Engineer: The target is a STAS domain-containing protein from Thalassomonas, possibly just one domain of it: MAANFEYQVKIVRDCLYAVFKGKAGIADIKRSYQSLFDMADRHKITRVFKDCRELELACSSFELLQLMKQLRQDFKRFKIARLVSMQGHREMLIQQIAAKKNLALENFYCTKTAELWLASGLAKF

The starting minibinder is: MKKIDIDLYFVGNSVFAEVDITTDKDEKTLIFEFKKNDSIYYDSALTEGDSFSPLLDEKDLKEIKKDILEKIDEELN

Predicted structure:
């Protein structure tokens, strides 16, 4: 296999920051989301910043659709910014699924823009 | 009673159709991939859901694929 999938997580103020590296199959992605959501819940955090610039998605479009449907209720509790280096077919699909399912999940090319988006919105409902 | 919901995702030359089938007792999701060739979409293969679902009977499958193609037409026109 290519480089091992790994990720590092830290909390800064009211945001969970995660950096993902390596080649991830769908099981890796599912477990990482479950871990991130569990950690965010324990710290009462709803904002997640995922740095995916060094992440290689080695899963099918079918698997992505199924996972995002499976975790839909969890996704609805969070606002998630994904920092990517380019928007390939899988990144486009993720953004389309999020839009169709009314999830606060967006792809970004710039750290600052992603952070501004995470800070914006209707957090006081 | 059986209710069918279809959501479409356009990615490159592919359209993925997420089909949610709801009955009185159960809910299943099937995912189909349709590929474009010279402006015409053709079904390629059934991509199964979370669990290994038994194949739909031939009549149900034909009707679902027809509904998907009609919805693709509606969204492109």
């Amino acid at each position: 296999m290519a480089a091992n999938f790994e990720y590092q997580v830290k909390i800064v103020r009211d945001c969970l920051y995660a950096v993902f590296k390596g080649k991830a199959g769908i099981a890796d992605i599912k477990r990482s989301y479950q871990s991130l959501f569990d950690m965010a819940d324990r710290h009462k955090i709803t904002r997640v910043f995922k740095d995916c610039r060094e992440l290689e998605l080695a899963c099918s479009s079918f698997e992505l659709l199924q996972l995002m449907k499976q975790l839909r209720q969890d996704f609805k509790r969070f606002k998630i910014a994904r920092l990517v280096s380019m928007q390939g077919h899988r990144e486009m699909l993720i953004q389309q699924i999020a839009a169709k399912k009314n999830l606060a999940l967006e792809n970004f090319y710039c750290t600052k823009t992603a952070e501004l988006w995470l800070a914006s919105g209707l957090a006081k409902f | 009673m059986k209710k069918i919901d279809i959501d479409l995702y356009f990615v490159g030359n592919s359209v993925f159709a997420e089909v949610d089938i709801t009955t009185d007792k159960d809910e299943k999701t099937l995912i189909f991939e349709f590929k474009k060739n010279d402006s015409i979409y053709y079904d390629s293969a059934l991509t199964e859901g979370d669990s290994f679902s038994p194949l739909l009977d031939e009549k149900d499958l034909k009707e679902i694929k027809k509904d998907i193609l009609e919805k693709i037409d509606e969204e492109l026109n």

Analyst: All the structures and binding effects here are computed predictions, not measurements.

Engineer: What does G12A/F16H/T29I do to the binder in the first round?

Analyst: Loop residue G12 grazes target H89, while strand residues F16 and T29 rest against target S61 and K69, respectively. The trio is predicted to weaken binding, so the start remains the incumbent. No reliable pose emerges. Histidine may be too polar a replacement for the phenyl ring, but any of the three could be responsible.

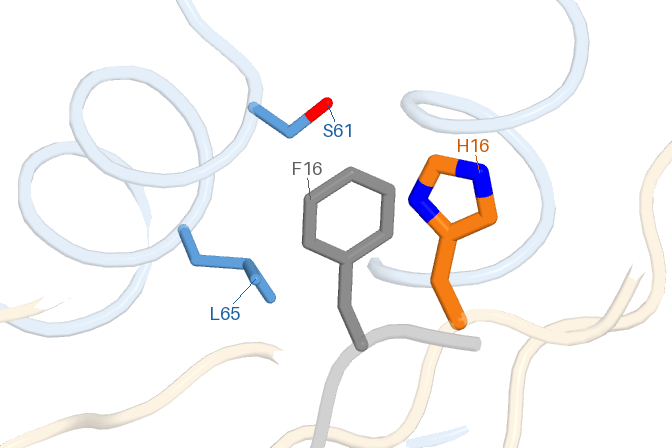
F16H near target S61 and L65, with the old side chain gray, the new one orange and target residues blue. Throughout, dashed lines are the polar contacts of just the one model drawn; the text follows the consensus of the predictions, so the two can differ.

Engineer: What about I21V/E48K/G49D?

Analyst: I21, on the binder's second strand, has no stable contact. In a loop, E48 brushes target F62, and G49 brushes F62 and Q66. Predicted binding is essentially unchanged, and the incumbent stays. The pose is uncertain, though these positions may be too peripheral for the charge changes to matter much.

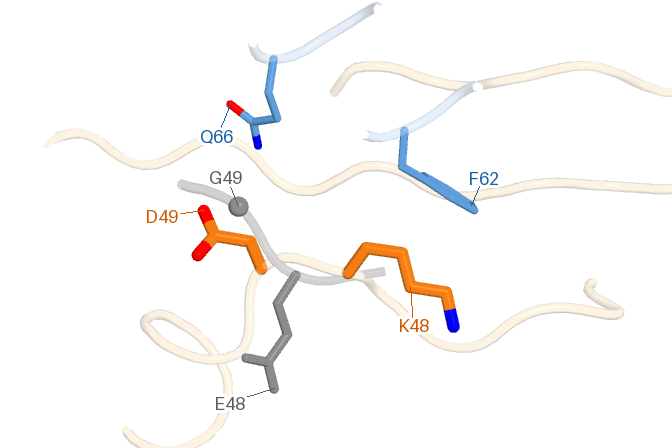
G49D and E48K with target F62 and Q66.

Engineer: And Y9R/F16W?

Analyst: Y9, on the first strand, lies against target L65, L93, Q96, I97 and K100, and F16 meets S61. The pair is expected to hurt and is dropped. Without a trustworthy pose I can only infer why: arginine brings positive charge to a largely hydrophobic patch beside a lysine, and tryptophan may be too bulky.

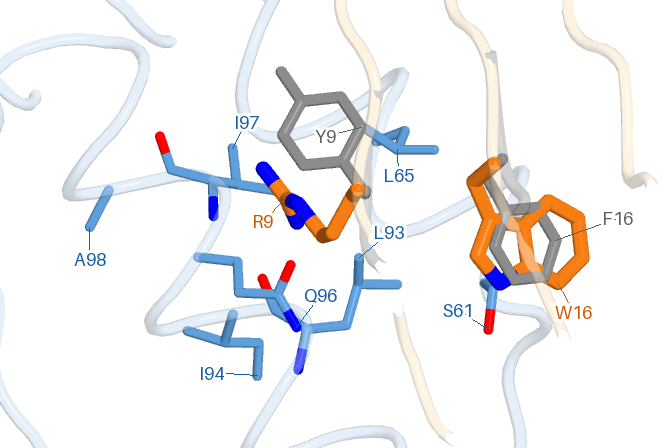
Y9R and F16W laid onto the earlier design's pose, with target S61, L65, L93, I94, Q96, I97 and A98.

Engineer: How does E18H/T47W fare?

Analyst: E18, on the second strand, forms a salt bridge with target K101, and loop residue T47 leans on target F62. Predicted binding is reduced, so neither is kept. The placement is again unclear. Histidine would probably give up the charge pairing, and tryptophan could crowd F62.

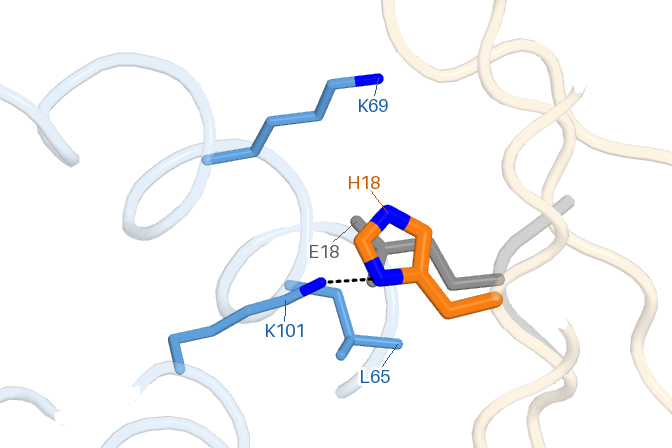
E18H with target L65, K69 and K101.

Engineer: What happens with V11E/T29I?

Analyst: V11, on the first strand, nestles against target H89 and L93, and T29 meets K69. This is predicted to weaken binding and is set aside, with no dependable pose. Burying a carboxylate against leucine would plausibly be costly. However, T29I appears in both this round and the first, so it could contribute too.

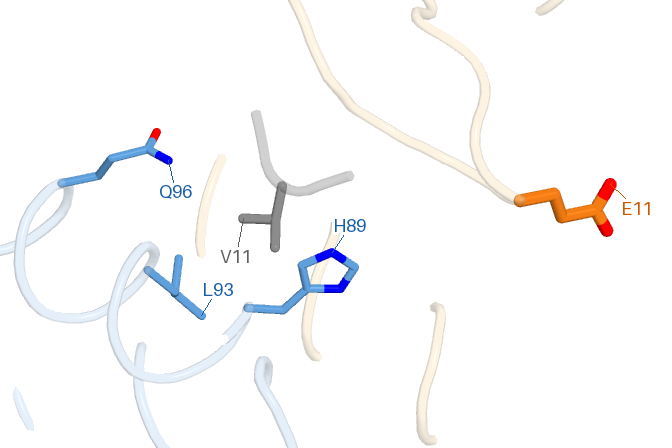
V11E laid onto the earlier design's pose, with target H89, L93 and Q96.

Engineer: Next is S14T/F16Y.

Analyst: Both sit on the second strand, where S14 has no steady partner and F16 touches target S61. Predicted binding is improved, making this the incumbent. T14 now reaches target H89. Y16 hydrogen-bonds to S61 and H89 and packs against both, plus L65 and L93. Meanwhile, binder L8 and F10 lose their backbone hydrogen bonds to target K100 and Q96, and Y9 leaves L93.

Tyrosine seems to suit this mixed surface, with a ring for the leucines and a hydroxyl at a reach that neither histidine nor tryptophan matches. T14 may share the credit.

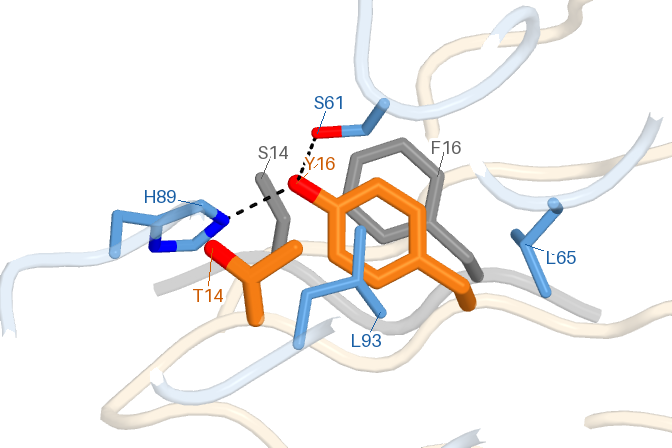
F16Y and S14T with target S61, L65, H89 and L93.

Engineer: Building on that, what does F32Y/T47S do?

Analyst: F32, on the third strand, makes no regular target contact, and T47 rests on target F62. The pair is expected to help, and both are carried forward. S47 still meets F62, Y32 gains no steady partner, and binder T29 loses a hydrogen bond that the previous design makes to target K69. These contacts don't explain the gain.

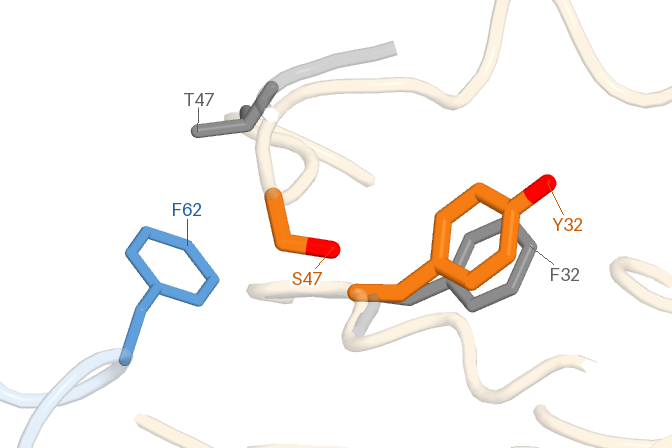
T47S and F32Y with target F62, the old binder laid onto the new pose.

Engineer: And Y9F/I31Y?

Analyst: Y9 now lies against target L65, Q96, I97 and K100 and hydrogen-bonds to K101. I31, on the third strand, touches target F62, L65 and Q66. The mutations are predicted to strengthen binding, giving a new incumbent. F9 keeps L65, I97 and K100 but gives up Q96 and the hydrogen bond, and binder E18 loses a salt bridge to target K69. Y31 has the same neighbors as isoleucine. Its broad ring may cover them better, though the two effects can't be separated.

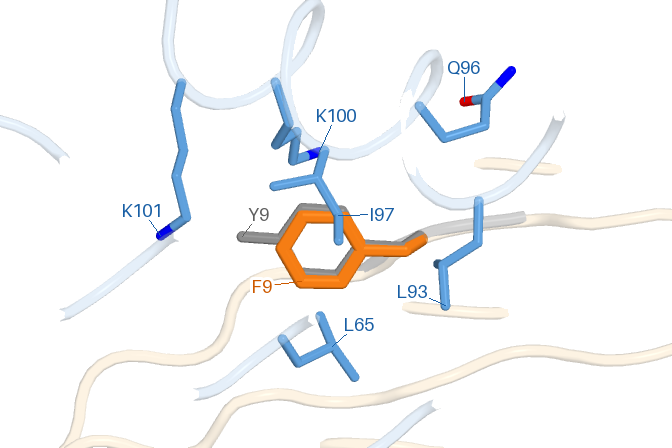
Y9F with target L65, L93, Q96, I97, K100 and K101.

Engineer: What about F9Y/S47G?

Analyst: F9 sits against target L65, I97 and K100, and S47 against F62. Predicted binding is about the same, so the incumbent holds. Y9 regains the hydrogen bond to K101, while G47 hardly reaches F62. Either both changes matter little, or they offset each other.

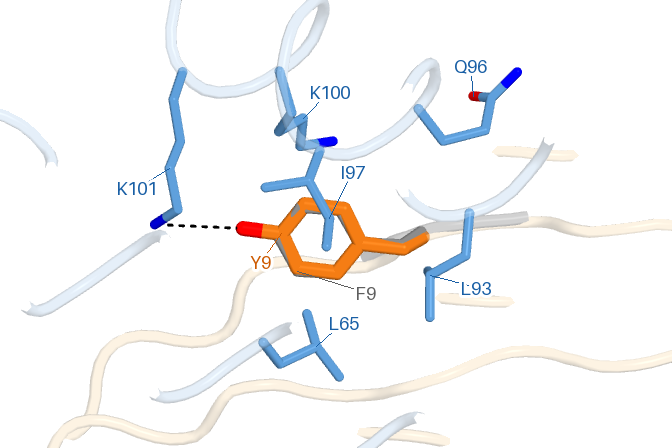
F9Y with target L65, L93, Q96, I97, K100 and K101.

Engineer: How does L8E/E33W turn out?

Analyst: L8, on the first strand, only skims target K100, and E33, on the third, lies against F62. Predicted binding is sharply reduced, and the pair is discarded. The new residues keep those same contacts, but binder T14 loses target H89, and E75, on the binder's helix, loses a salt bridge to K100. Perhaps tryptophan shifts the docking, or glutamate unsettles the fold where leucine supported it.

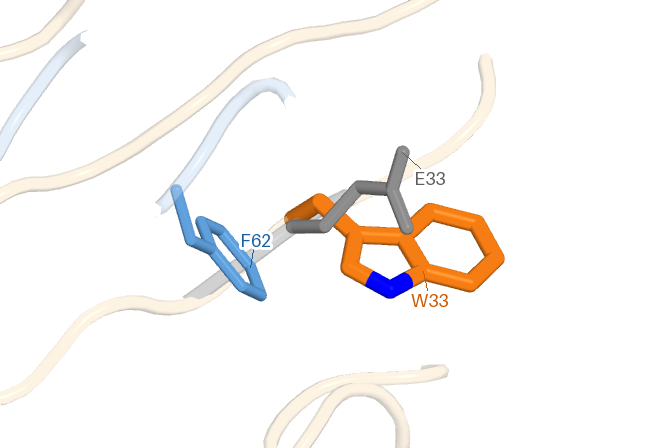
E33W with target F62.

Engineer: And L46I/G49D/E58D?

Analyst: L46, on the fourth strand, grazes target F62. Neither G49 in the loop nor E58 in the helix has a steady contact in this design. The set is predicted to strengthen binding and becomes the incumbent. I46 still only grazes F62, and the aspartates find no lasting partners, so the contacts offer no explanation. G49D was also in the neutral second round, which cautions against crediting it alone.

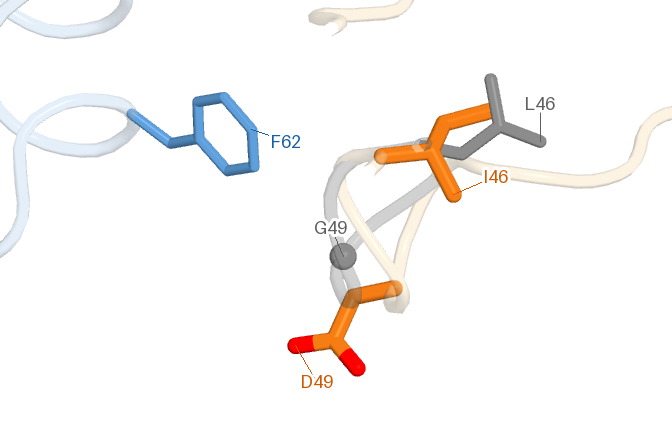
L46I and G49D with target F62.

Engineer: What does F9Y/Y31L/I46L do?

Analyst: F9 covers target L65, I97 and K100, Y31 covers F62, L65 and Q66, and I46 brushes F62. The combination is expected to hurt and isn't retained. Y9 adds L93, Q96 and the K101 hydrogen bond, L31 trades Q66 for S61, and L46 has no steady contact. Binder E18 gains target L65 and a K69 salt bridge, and T29 gains F62.

However, T14 loses H89, and Y16 loses both F62 and its hydrogen bond to S61. A smaller residue at 31 may let the sheet settle differently, at the expense of Y16, so new contacts need not mean a better fit.

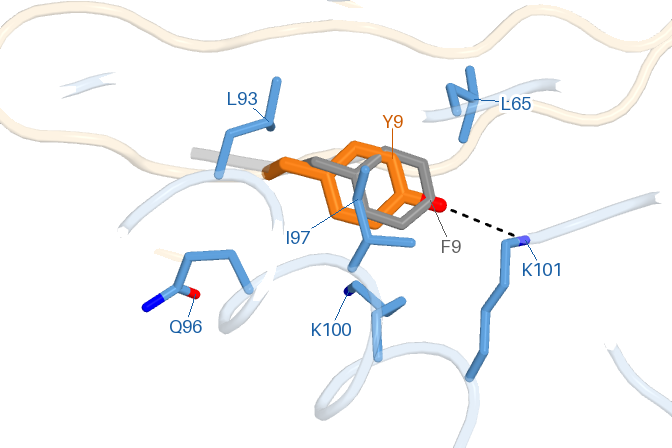
F9Y with target L65, L93, Q96, I97, K100 and K101.

Engineer: What about Y31K/Y32K?

Analyst: Y31 lies across target F62, L65 and Q66, while Y32 just brushes F62. This is predicted to weaken binding greatly, and the tyrosines stay. The lysines keep those neighbors, K31 adds a hydrogen bond to Q66, and binder F9 reaches Q96, but the salt bridge from E75 to target K100 disappears. Flexible, charged chains probably cover F62 and L65 poorly and may be repelled by the target's lysines. Losing Y32 could also disturb the binder's fold.

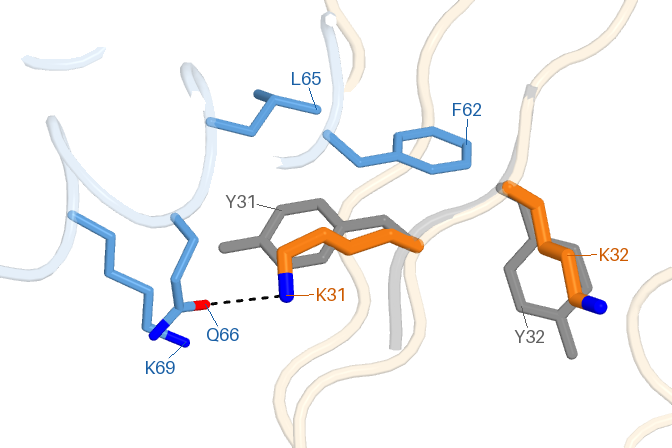
Y31K and Y32K with target F62, L65, Q66 and K69.

Engineer: And K2L/S53P/D73P?

Analyst: K2 and S53 are in loops, D73 is in the helix, and none holds a steady target contact. Predicted binding is reduced, so the incumbent stands. The replacements make no steady contacts either. Proline lacks the backbone NH that a helix needs, so P73 may distort the binder, but that is an inference.

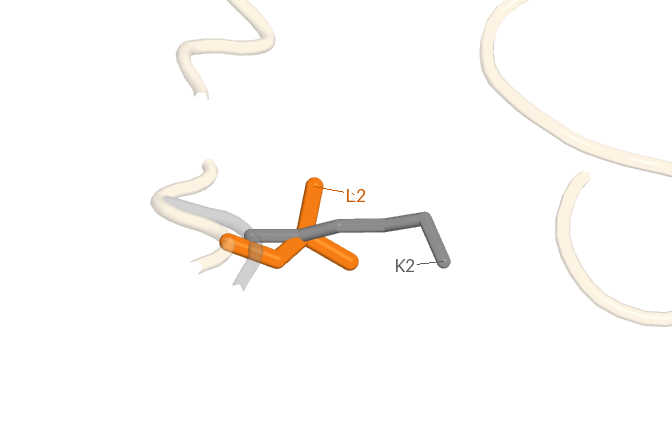
K2L, with no target residue close enough to draw.

Engineer: How about S51N/L56V?

Analyst: Both are loop residues without a consistent target partner. The pair is expected to hurt and is left behind. Neither replacement gains a partner, and binder A45 loses its contact with target F62. An altered loop might move the neighboring strand, though the evidence is thin.

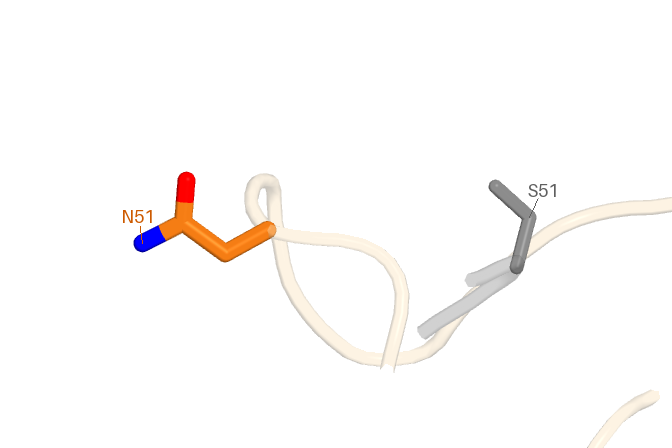
S51N, with the old binder laid onto the new pose and no target residue close enough to draw.

Engineer: What happens with F9Y/D50G?

Analyst: F9 rests on target L65, I97 and K100. Loop residue D50, which hydrogen-bonds to target Q66 in the starting design, has no stable contact by now. The mutations are predicted to weaken binding and aren't adopted. Y9 keeps the packing and restores the K101 hydrogen bond, while G50 has no steady partner. Since F9Y was part of a neutral pair earlier, a loop loosened by glycine is a plausible cause, though it isn't isolated.

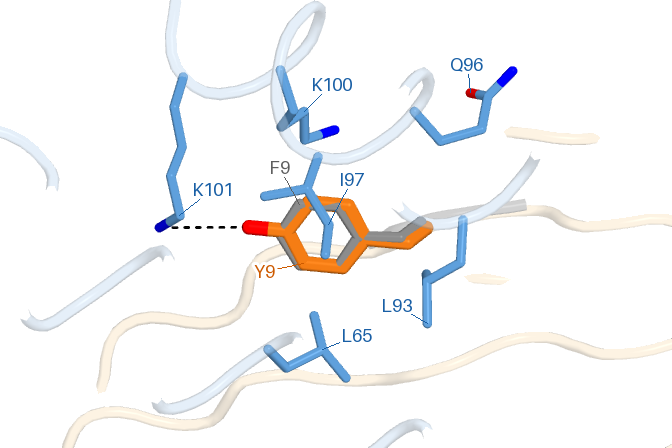
F9Y with target L65, L93, Q96, I97, K100 and K101.

Engineer: Which design is best overall?

Analyst: The incumbent from the eleventh round, carrying Y9F/S14T/F16Y/I31Y/F32Y/L46I/T47S/G49D/E58D. Its predicted binding is greatly improved over the start, and its interface is modelled with confidence.

Its sequence is: MKKIDIDLFFVGNTVYAEVDITTDKDEKTLYYEFKKNDSIYYDSAISEDDSFSPLLDDKDLKEIKKDILEKIDEELN

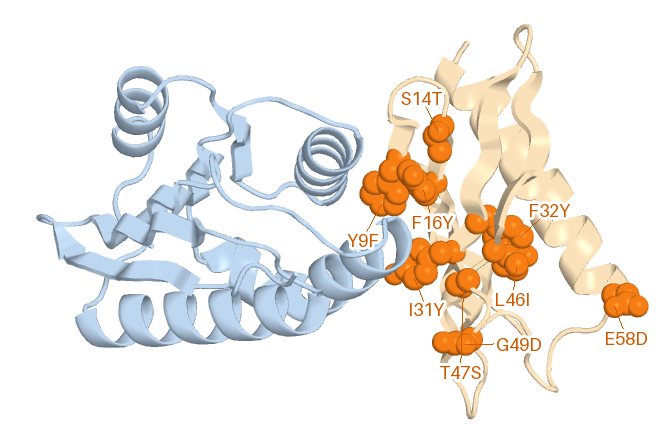
The whole final complex, with the target pale blue, the binder pale orange and side chains that differ from the start as orange spheres.

Engineer: So what does this target want from a binder?

Analyst: The predictions favor a sheet that lays aromatic rings across the target's helices, centered on L65. Binder Y16 combines packing with hydrogen bonds to target S61 and H89, Y31 covers F62, L65 and Q66, and F9 covers L65, I97 and K100. Restoring the hydroxyl at 9 never comes with a predicted gain.

Compact side chains complete the surface: binder V11 against target H89, M92 and L93, T14 against H89, T29 against K69, and A45 and S47 against F62, which E33 also touches. At the rim, the favored design uses acids, pairing binder E18, D20 and E75 with target K101, K69 and K100, respectively.

The predictions disfavor variants with charges at binder positions 8, 9, 11, 31 or 32, tryptophan at 16, 33 or 47, histidine at 16 or 18, or proline in the helix. They also advise care with loops that lie away from the target. Because every round combines mutations, these preferences for single positions remain inferences.